Designing an antibody Fv against a DUF2789 protein

The target is a DUF2789 domain-containing protein from Pseudomonadota, possibly just one domain of it. Its site is a largely helical surface that mixes acidic and hydrophobic side chains.

Target sequence: MFTEQPTMNSLFSQLGLGSSDEEIAEFFETHRGLNKSQHLHEAPYWNESQAAFLKDAIVEDAAWAEVIDQLNVELHE

Starting Fv: VH: QITLKESGPTLVKPTQTLTLTCTVSGFSLTSYDVHWIRQPPGKALEWLGVILRSSKTNYNAAFMSRLTITKDNSKNQVVLTMNNMDPVDTATYYCARLDIELVGFDYWGQGTLVTVSS VL: DIQMTQSPSSLSASVGDRVTITCKASQDSYFGFAWYQQKPGKAPKLLIYDISKRATGVPDRFSGSGYGTDFTFTISSLQPEDIATYFCQQLYNARWTFGQGTKLEIK

Computed backbone of the complex, before any changes:
């Protein structure tokens, strides 16, 4: 069975972003500090497709939901 | 008119398998997720699981060893199968539609009380 | 796992009173939070979704607020038809959890 497990790297690839460890670290450094009152998918740096994916996945897709929770924690730091 | 209706047995003996059918109308099972949620008498609602519009399933970990949800899009039916019933499983069983835009259950069936006793 | 603590478990108030019900989540849950009304023998009815938005047809006296792990549901002026049990809902990682409910009675 060749099913790729959700990781932070594969999440960034799914979002169409640079997905190396260095690119991800740079993204967090650039974008952390979301207000506690803002939902992850409402952050201003997502395009419409990225925002929709994040919302739909955390609501319905248990496989992605854990990784997206990690993303949420990082960006709200 | 959007409706959901649960049907199936109201009395089940311990160790038996429960099968409930949710028949939907006014929307397509290819467009909306349908969840099963139960409420033991006098207690909180308890989420059991979902079958997504894609037909993927997601189950509450506490029930996943004995729970199966299937559907037939052309018959507008979602079926809950729960093995090895026990008296603690006595509850009103609901099917409900998730509106993903709301992130809320906007339509519910009337519920069916299932009693598990010898 | 995810736990919801709803308080109070029961509440008695007069017509016209302001009523406040709270839910506290064990995990940050400001996403997908909702409130339901359930009358005896009936299925729940969605009142508030996405923390503070009223569902279609829900009167203005019903409102919600909150962030992080602390959420509040308010009835600004209690009406006789508001006798019911009220539940919160949390979504976390594609799992759904409900508060144990607050039974609201009119004095």

Every structure and every effect on binding described here is computed, not measured. Binder residues are marked VH or VL, and unmarked residues belong to the target. Numbering runs sequentially along each chain and follows no antibody scheme. Each round alters the parent, the best design so far.

1. VL Y30 hydrogen bonds through its backbone to H39. What does VL Y30L do? Prediction: binding is about unchanged, and the parent stays. The leucine lies against I58, D69 and N72, so new packing may offset the lost bond.

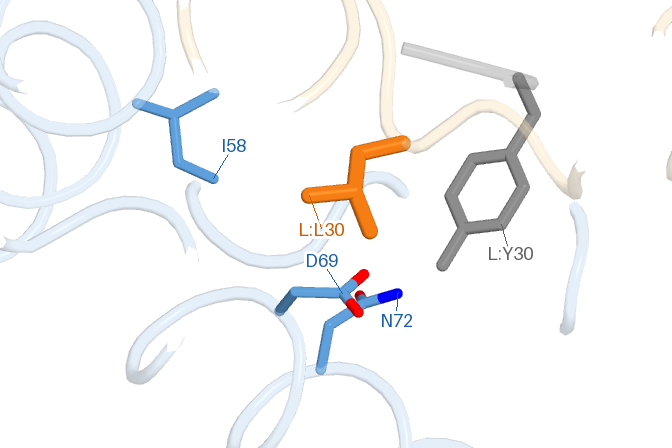
VL Y30L near I58, D69 and N72, with the old binder laid onto the new pose, the old side chain gray, the new one orange and target residues blue. These views use one predicted model apiece and draw its polar contacts as dashes; the description keeps to bonds found in a majority of the models.

2. VL A94 shares a backbone-to-backbone hydrogen bond with I58 and touches E60 and A62. What happens with VL A94W, plus VL Y30Q at the H39 contact? Prediction: the modelled interface deteriorates, and both substitutions are dropped. No reliable pose emerges. Tryptophan may be too bulky for the alanine's space, though either change could be responsible.

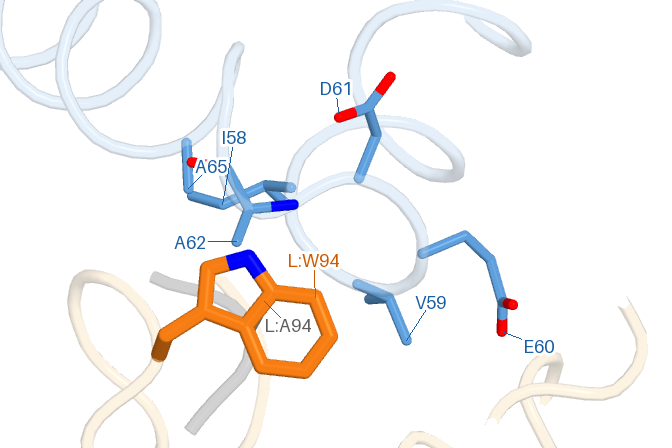
VL A94W with target residues I58, E60, A62 and A65.

3. VH L52 rests against E60, and VH R53 forms a salt bridge with it. How do VH L52R and VH R53H fare? Prediction: binding is weaker, so the parent stands. The complex cannot be placed with confidence. Perhaps an arginine moved along by one position cannot recreate the salt bridge.

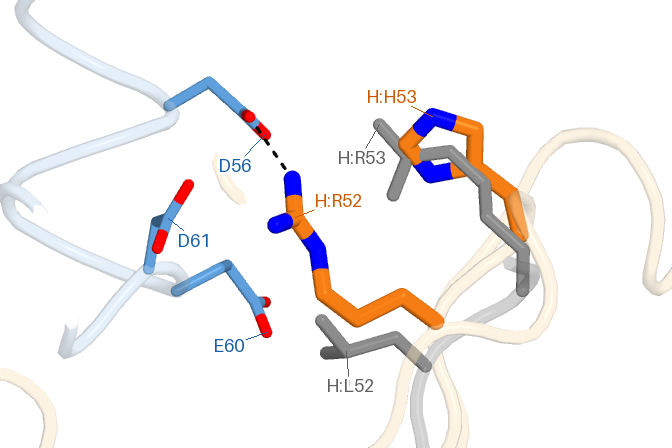
VH L52R and VH R53H with D56, E60 and D61.

4. VH I100 lies across D56, V59 and E60, while VL Y92 touches and hydrogen bonds to D69. What follows from VH I100M with VL Y92H? Prediction: the modelled interface improves, and both enter the parent. Methionine keeps the packing and makes a backbone hydrogen bond to K55, as VH E101 loses its own. The histidine only grazes D69. A flexible, unbranched side chain may settle better against this helix than isoleucine does.

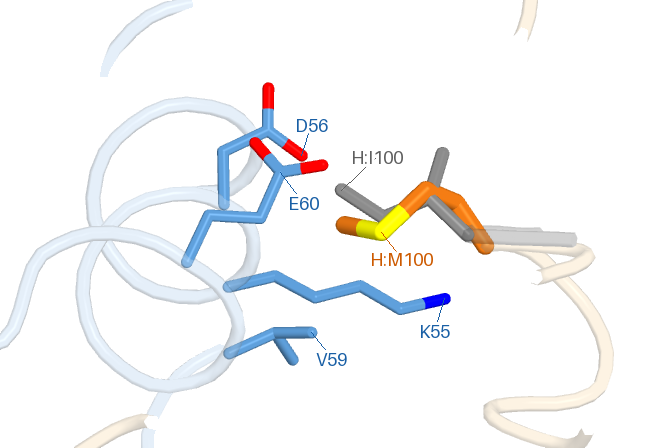
VH I100M beside K55, D56, V59 and E60.

5. In this parent VL Y30 bonds to H39 and touches L40, I58 and N72, and VL N93 meets A65. What do VL Y30D and VL N93D bring? Prediction: binding is much the same, and neither is kept. VL D93 still meets A65, VL D30 only brushes K36 and H39, and VL A94 loses a contact with D61. The contacts do not explain why these losses cost so little.

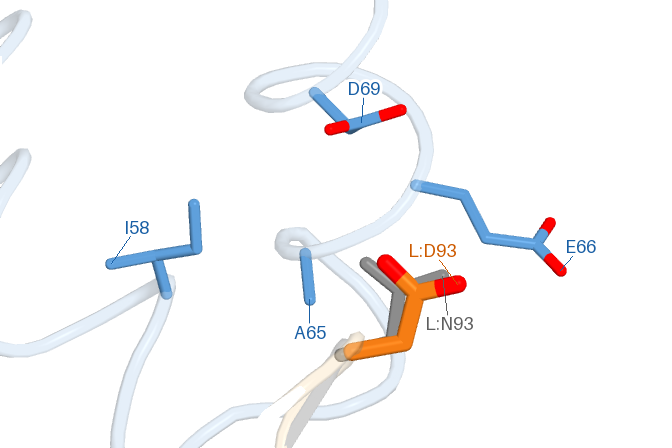
VL N93D with I58, A65, E66 and D69.

6. VH D33 sits near the like-charged E60, and VL F31 covers H39, H41, K55, I58 and V59. What comes of VH D33E with VL F31H? Prediction: binding is reduced, and the pair is set aside. The histidine retains only I58, while the glutamate presses against E60. VH E101 gains a salt bridge to K55, but VL Y30 and VL A94 lose their backbone bonds. Poorer hydrophobic cover and charge repulsion are both plausible causes.

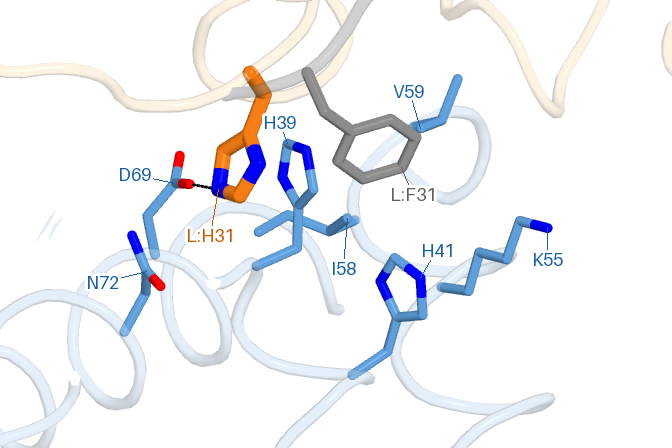
VL F31H among H39, H41, K55, I58 and V59.

7. VL H92 makes only marginal contact with D69. What does the reversion VL H92Y do? Prediction: the modelled interface holds level, and histidine stays in the parent. Tyrosine is just as marginal against D69. This suggests that the gain in round 4 comes mainly from VH I100M.

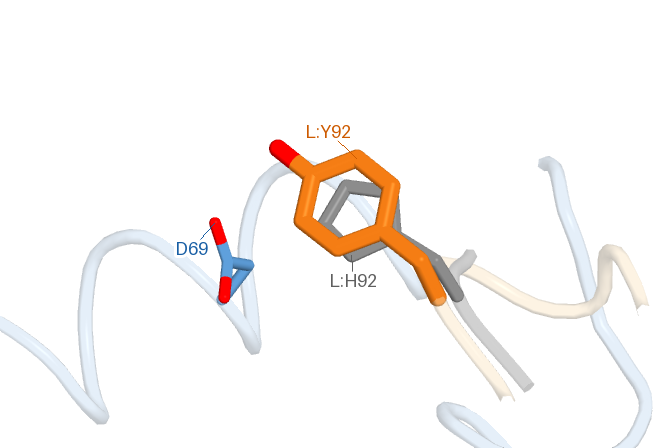
VL H92Y next to D69.

8. VL F31 spans the patch from H39 and H41 to V59, and VL N93 touches A65. How does the design respond to VL F31Y and VL N93G? Prediction: binding is stronger, and both are carried forward. The tyrosine hydrogen bonds to H41 and to the backbones of L40 and H41. The glycine backbone and VL H92 both bond to D69, although VL A94 loses its bond to I58. The added polar contacts probably outweigh that loss, but neither substitution can be credited alone.

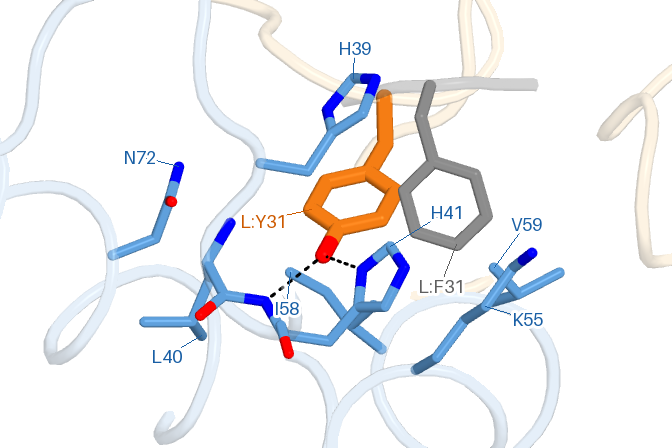
VL F31Y with H39, L40, H41 and I58.

9. VH L52 touches E60, VH M100 bonds to K55 and covers D56, V59 and E60, and VL L91 meets V59. What is the effect of VH L52T, VH M100Y and VL L91F? Prediction: binding is far weaker, and all are discarded. There is no dependable pose to inspect. Two new aromatic rings near V59 may overcrowd the centre of the interface.

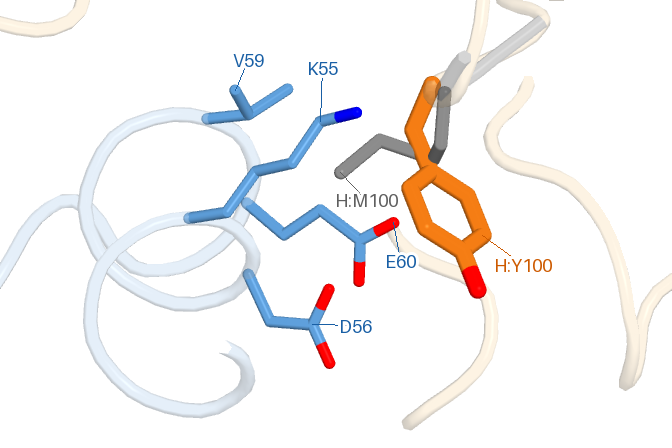
VH M100Y with K55, D56, V59 and E60.

10. VH R53 pairs with E60, and the VL Y30 backbone bonds to H39. Where do VH R53H and VL Y30K lead? Prediction: the modelled interface deteriorates, leaving the parent in place. The histidine scarcely reaches E60, the lysine skims K36 and H39, and VH K56 loses its salt bridge to D61. As in round 3, a shorter, mostly neutral histidine may be a poor partner for E60, though neither round tests it alone.

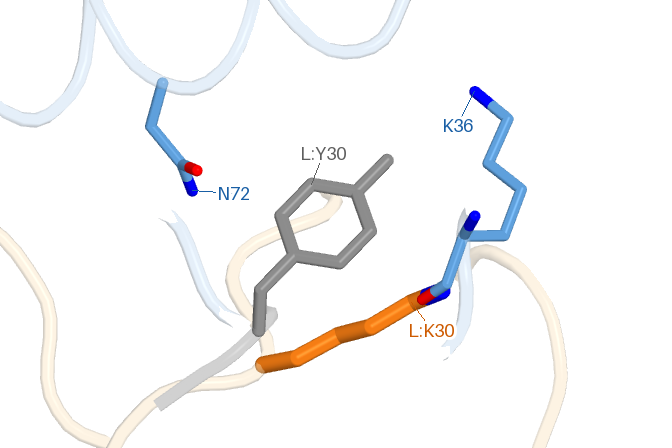
VL Y30K with K36 and N72.

11. VH L98 makes only glancing contact with V59. What does its isomer do, in VH L98I? Prediction: binding is greatly reduced, and leucine is retained. The isoleucine's own contact is similar, but VH V103 leaves V59, VL Y31 loses packing against H41, and VL H92 loses its bond to D69. Branching next to the backbone may reshape CDR-H3 and disturb its neighbours.

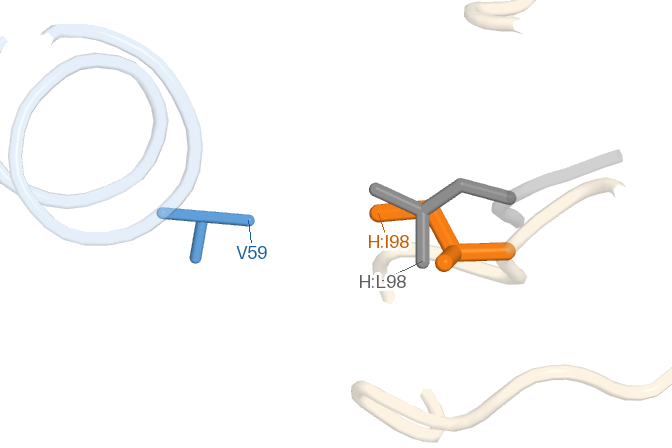
VH L98I near V59.

12. VH L52 lies against E60, while VL D50 touches and hydrogen bonds to H39. How do VH L52K and VL D50N turn out? Prediction: the modelled interface deteriorates sharply, and neither is adopted. The pose is too uncertain to supply a reason. As with arginine in round 3, placing a positive charge near E60 is no guarantee of a gain.

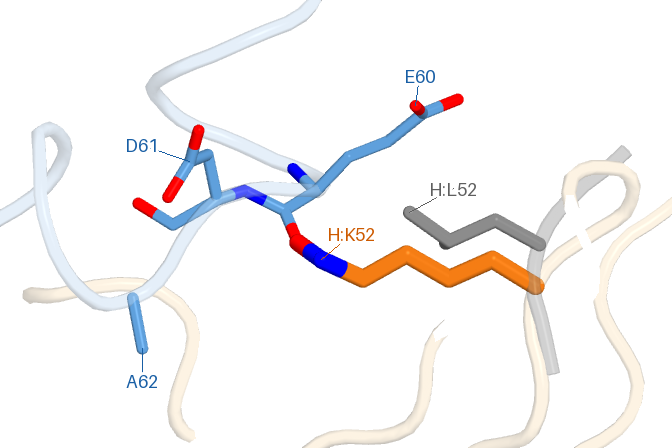
VH L52K with E60, D61 and A62.

13. VH L52 meets E60, VH L98 grazes V59, and VL D50 bonds to H39. What about VH L52I, VH L98I and VL D50S together? Prediction: binding is much weaker, so the parent remains. VH I52 still meets E60, but VH I98 has no lasting contact and the serine hardly reaches H39. VH M100 and VL Y30 lose their backbone bonds, and VH V103 again leaves V59. Given round 11, VH L98I could account for much of the decline.

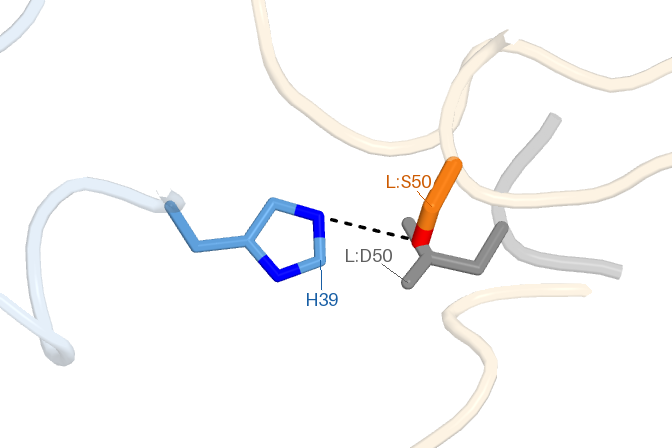
VL D50S beside H39.

14. VH N58 lightly touches E60 and A62, VH M100 bonds to K55, and VL Y31 bonds to L40 and H41. What results from VH N58Y with the reversions VH M100I and VL Y31F? Prediction: binding is reduced, and none is kept. VH Y58 bonds to D61 and rests on D61 and A62. The reverted positions lose their hydrogen bonds, as does VL H92, and VL W96 leaves V59. Those losses probably outweigh anything the new tyrosine adds.

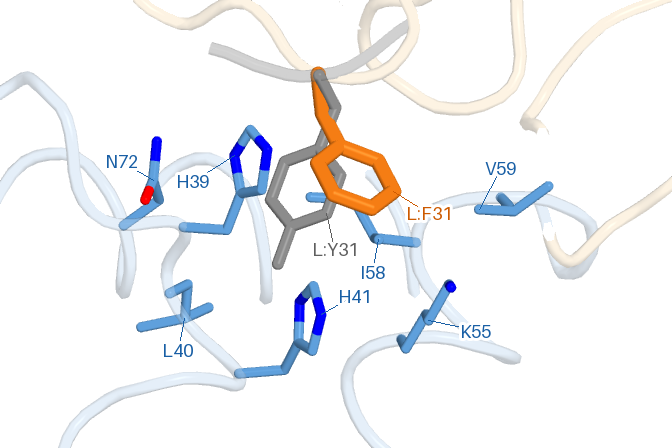
VL Y31F among H39, L40, H41, I58 and V59.

15. VH L52 offers a nonpolar surface to E60. What does VH L52Q do on its own? Prediction: binding is essentially unchanged, and the parent keeps leucine. Glutamine preserves the contact and adds a hydrogen bond to the E60 backbone. The cost of removing water from its amide may cancel that benefit.

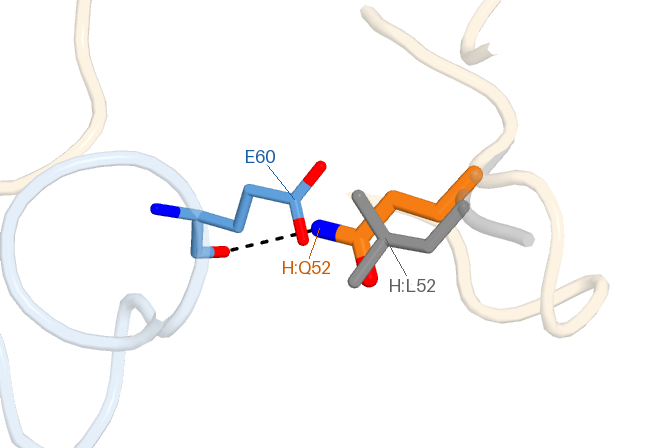
VH L52Q next to E60.

16. VH M100 bonds to K55 and covers D56, V59 and E60, and VL A94 touches E60 and A62. How do VH M100L and VL A94G compare? Prediction: the pair is expected to weaken binding and is dropped. Leucine keeps V59 and E60 but gives up K55 and D56, while glycine merely brushes A65. The VH K56 salt bridge and the VL W96 contact with V59 also go. Both replacements are shorter, and they may leave the helix less well covered.

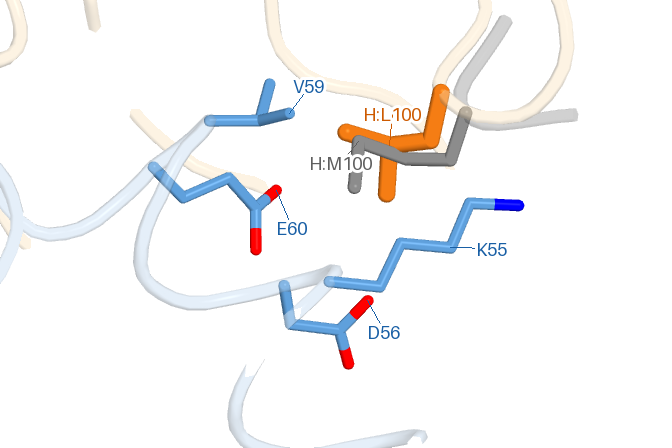
VH M100L with K55, D56, V59 and E60.

17. VL G32 has no consistent contact with the target. What happens with VL G32F? Prediction: binding is improved, and this becomes the parent. The ring lies against H39, H41, I58 and V59. VL Y31 trades its H39 contact and its bond to L40 for contact with I68 and a bond to D69. VL Y30 reaches K36, and VH K56 loses its salt bridge. The gain probably comes from covering the hydrophobic patch while neighbouring residues find new partners.

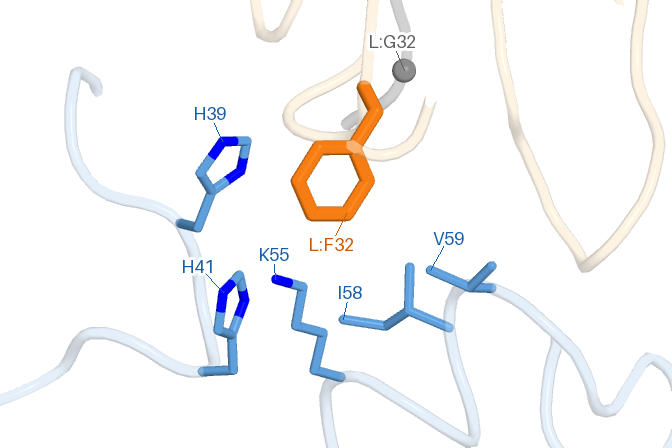
VL G32F with H39, H41, K55, I58 and V59.

18. VH L52 touches E60, VH N58 skims A62, and VL Y31 rests on I58 and I68 and bonds to D69. What do VH L52Q, VH N58Y and VL Y31G do together? Prediction: the modelled interface improves, and all three are kept. VH Q52 and VH Y58 touch E60 and A62 respectively and bond to their backbones. The glycine has only faint contact with H39. VL Y30 moves from K36 and H39 onto L40 and I58, and VL D28 bonds to N72. With VL F32 covering the patch, glycine may free the loop to resettle, though the contributions cannot be separated.

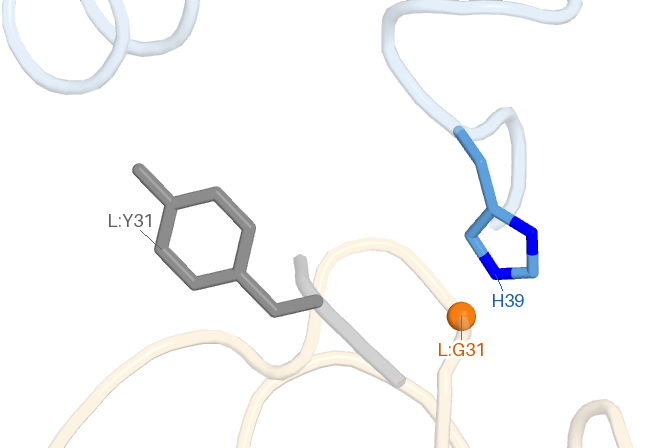
VL Y31G near H39, with the old binder laid onto the new pose.

The best design overall is the product of round 18. Relative to the start it carries VH L52Q, VH N58Y, VH I100M, VL F31G, VL G32F, VL Y92H and VL N93G. Its predicted binding is far stronger, and its interface is modelled with confidence.

Final Fv: VH: QITLKESGPTLVKPTQTLTLTCTVSGFSLTSYDVHWIRQPPGKALEWLGVIQRSSKTYYNAAFMSRLTITKDNSKNQVVLTMNNMDPVDTATYYCARLDMELVGFDYWGQGTLVTVSS VL: DIQMTQSPSSLSASVGDRVTITCKASQDSYGFFAWYQQKPGKAPKLLIYDISKRATGVPDRFSGSGYGTDFTFTISSLQPEDIATYFCQQLHGARWTFGQGTKLEIK

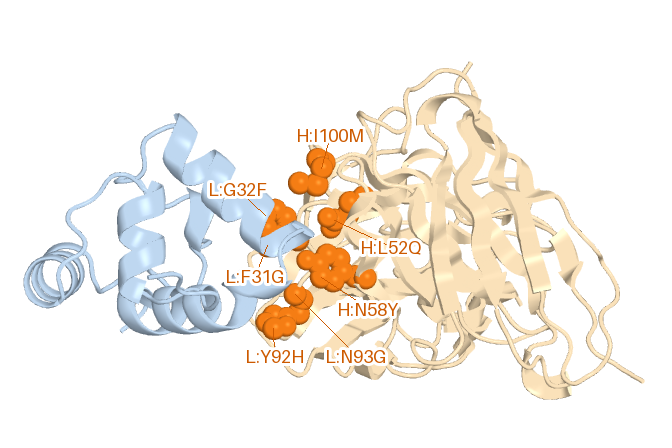
The whole final complex, with the target pale blue, the binder pale orange and side chains that differ from the start as orange spheres.

The predictions favor hydrophobic cover over I58 and V59, surrounded by hydrogen bonds. An aromatic ring from CDR-L1 suits the patch formed with H41, and VL F32 supplies it in the final design, where VL G31 lies beside it and VL Y30 reaches L40, I58, I68, D69 and N72. Flexible methionine is the preferred residue at VH 100, with VH V103, VL L91 and VL W96 completing the enclosure of V59. On the polar rim, the favored arrangement keeps the positive VH R53 against E60, has VH Q52 and VH Y58 bonding to the target backbone, and offers D69 a hydrogen-bonding partner at VL 92.

The clearest thing to avoid is isoleucine at VH 98, which sharply weakens predicted binding despite having little contact with the target. Other cautions come only from combined substitutions and are less certain: lysine or arginine at VH 52, histidine at VH 53 or VL 31, a longer acid at VH 33, replacement of VL D50, and large rings at VH 100, VL 91 or VL 94.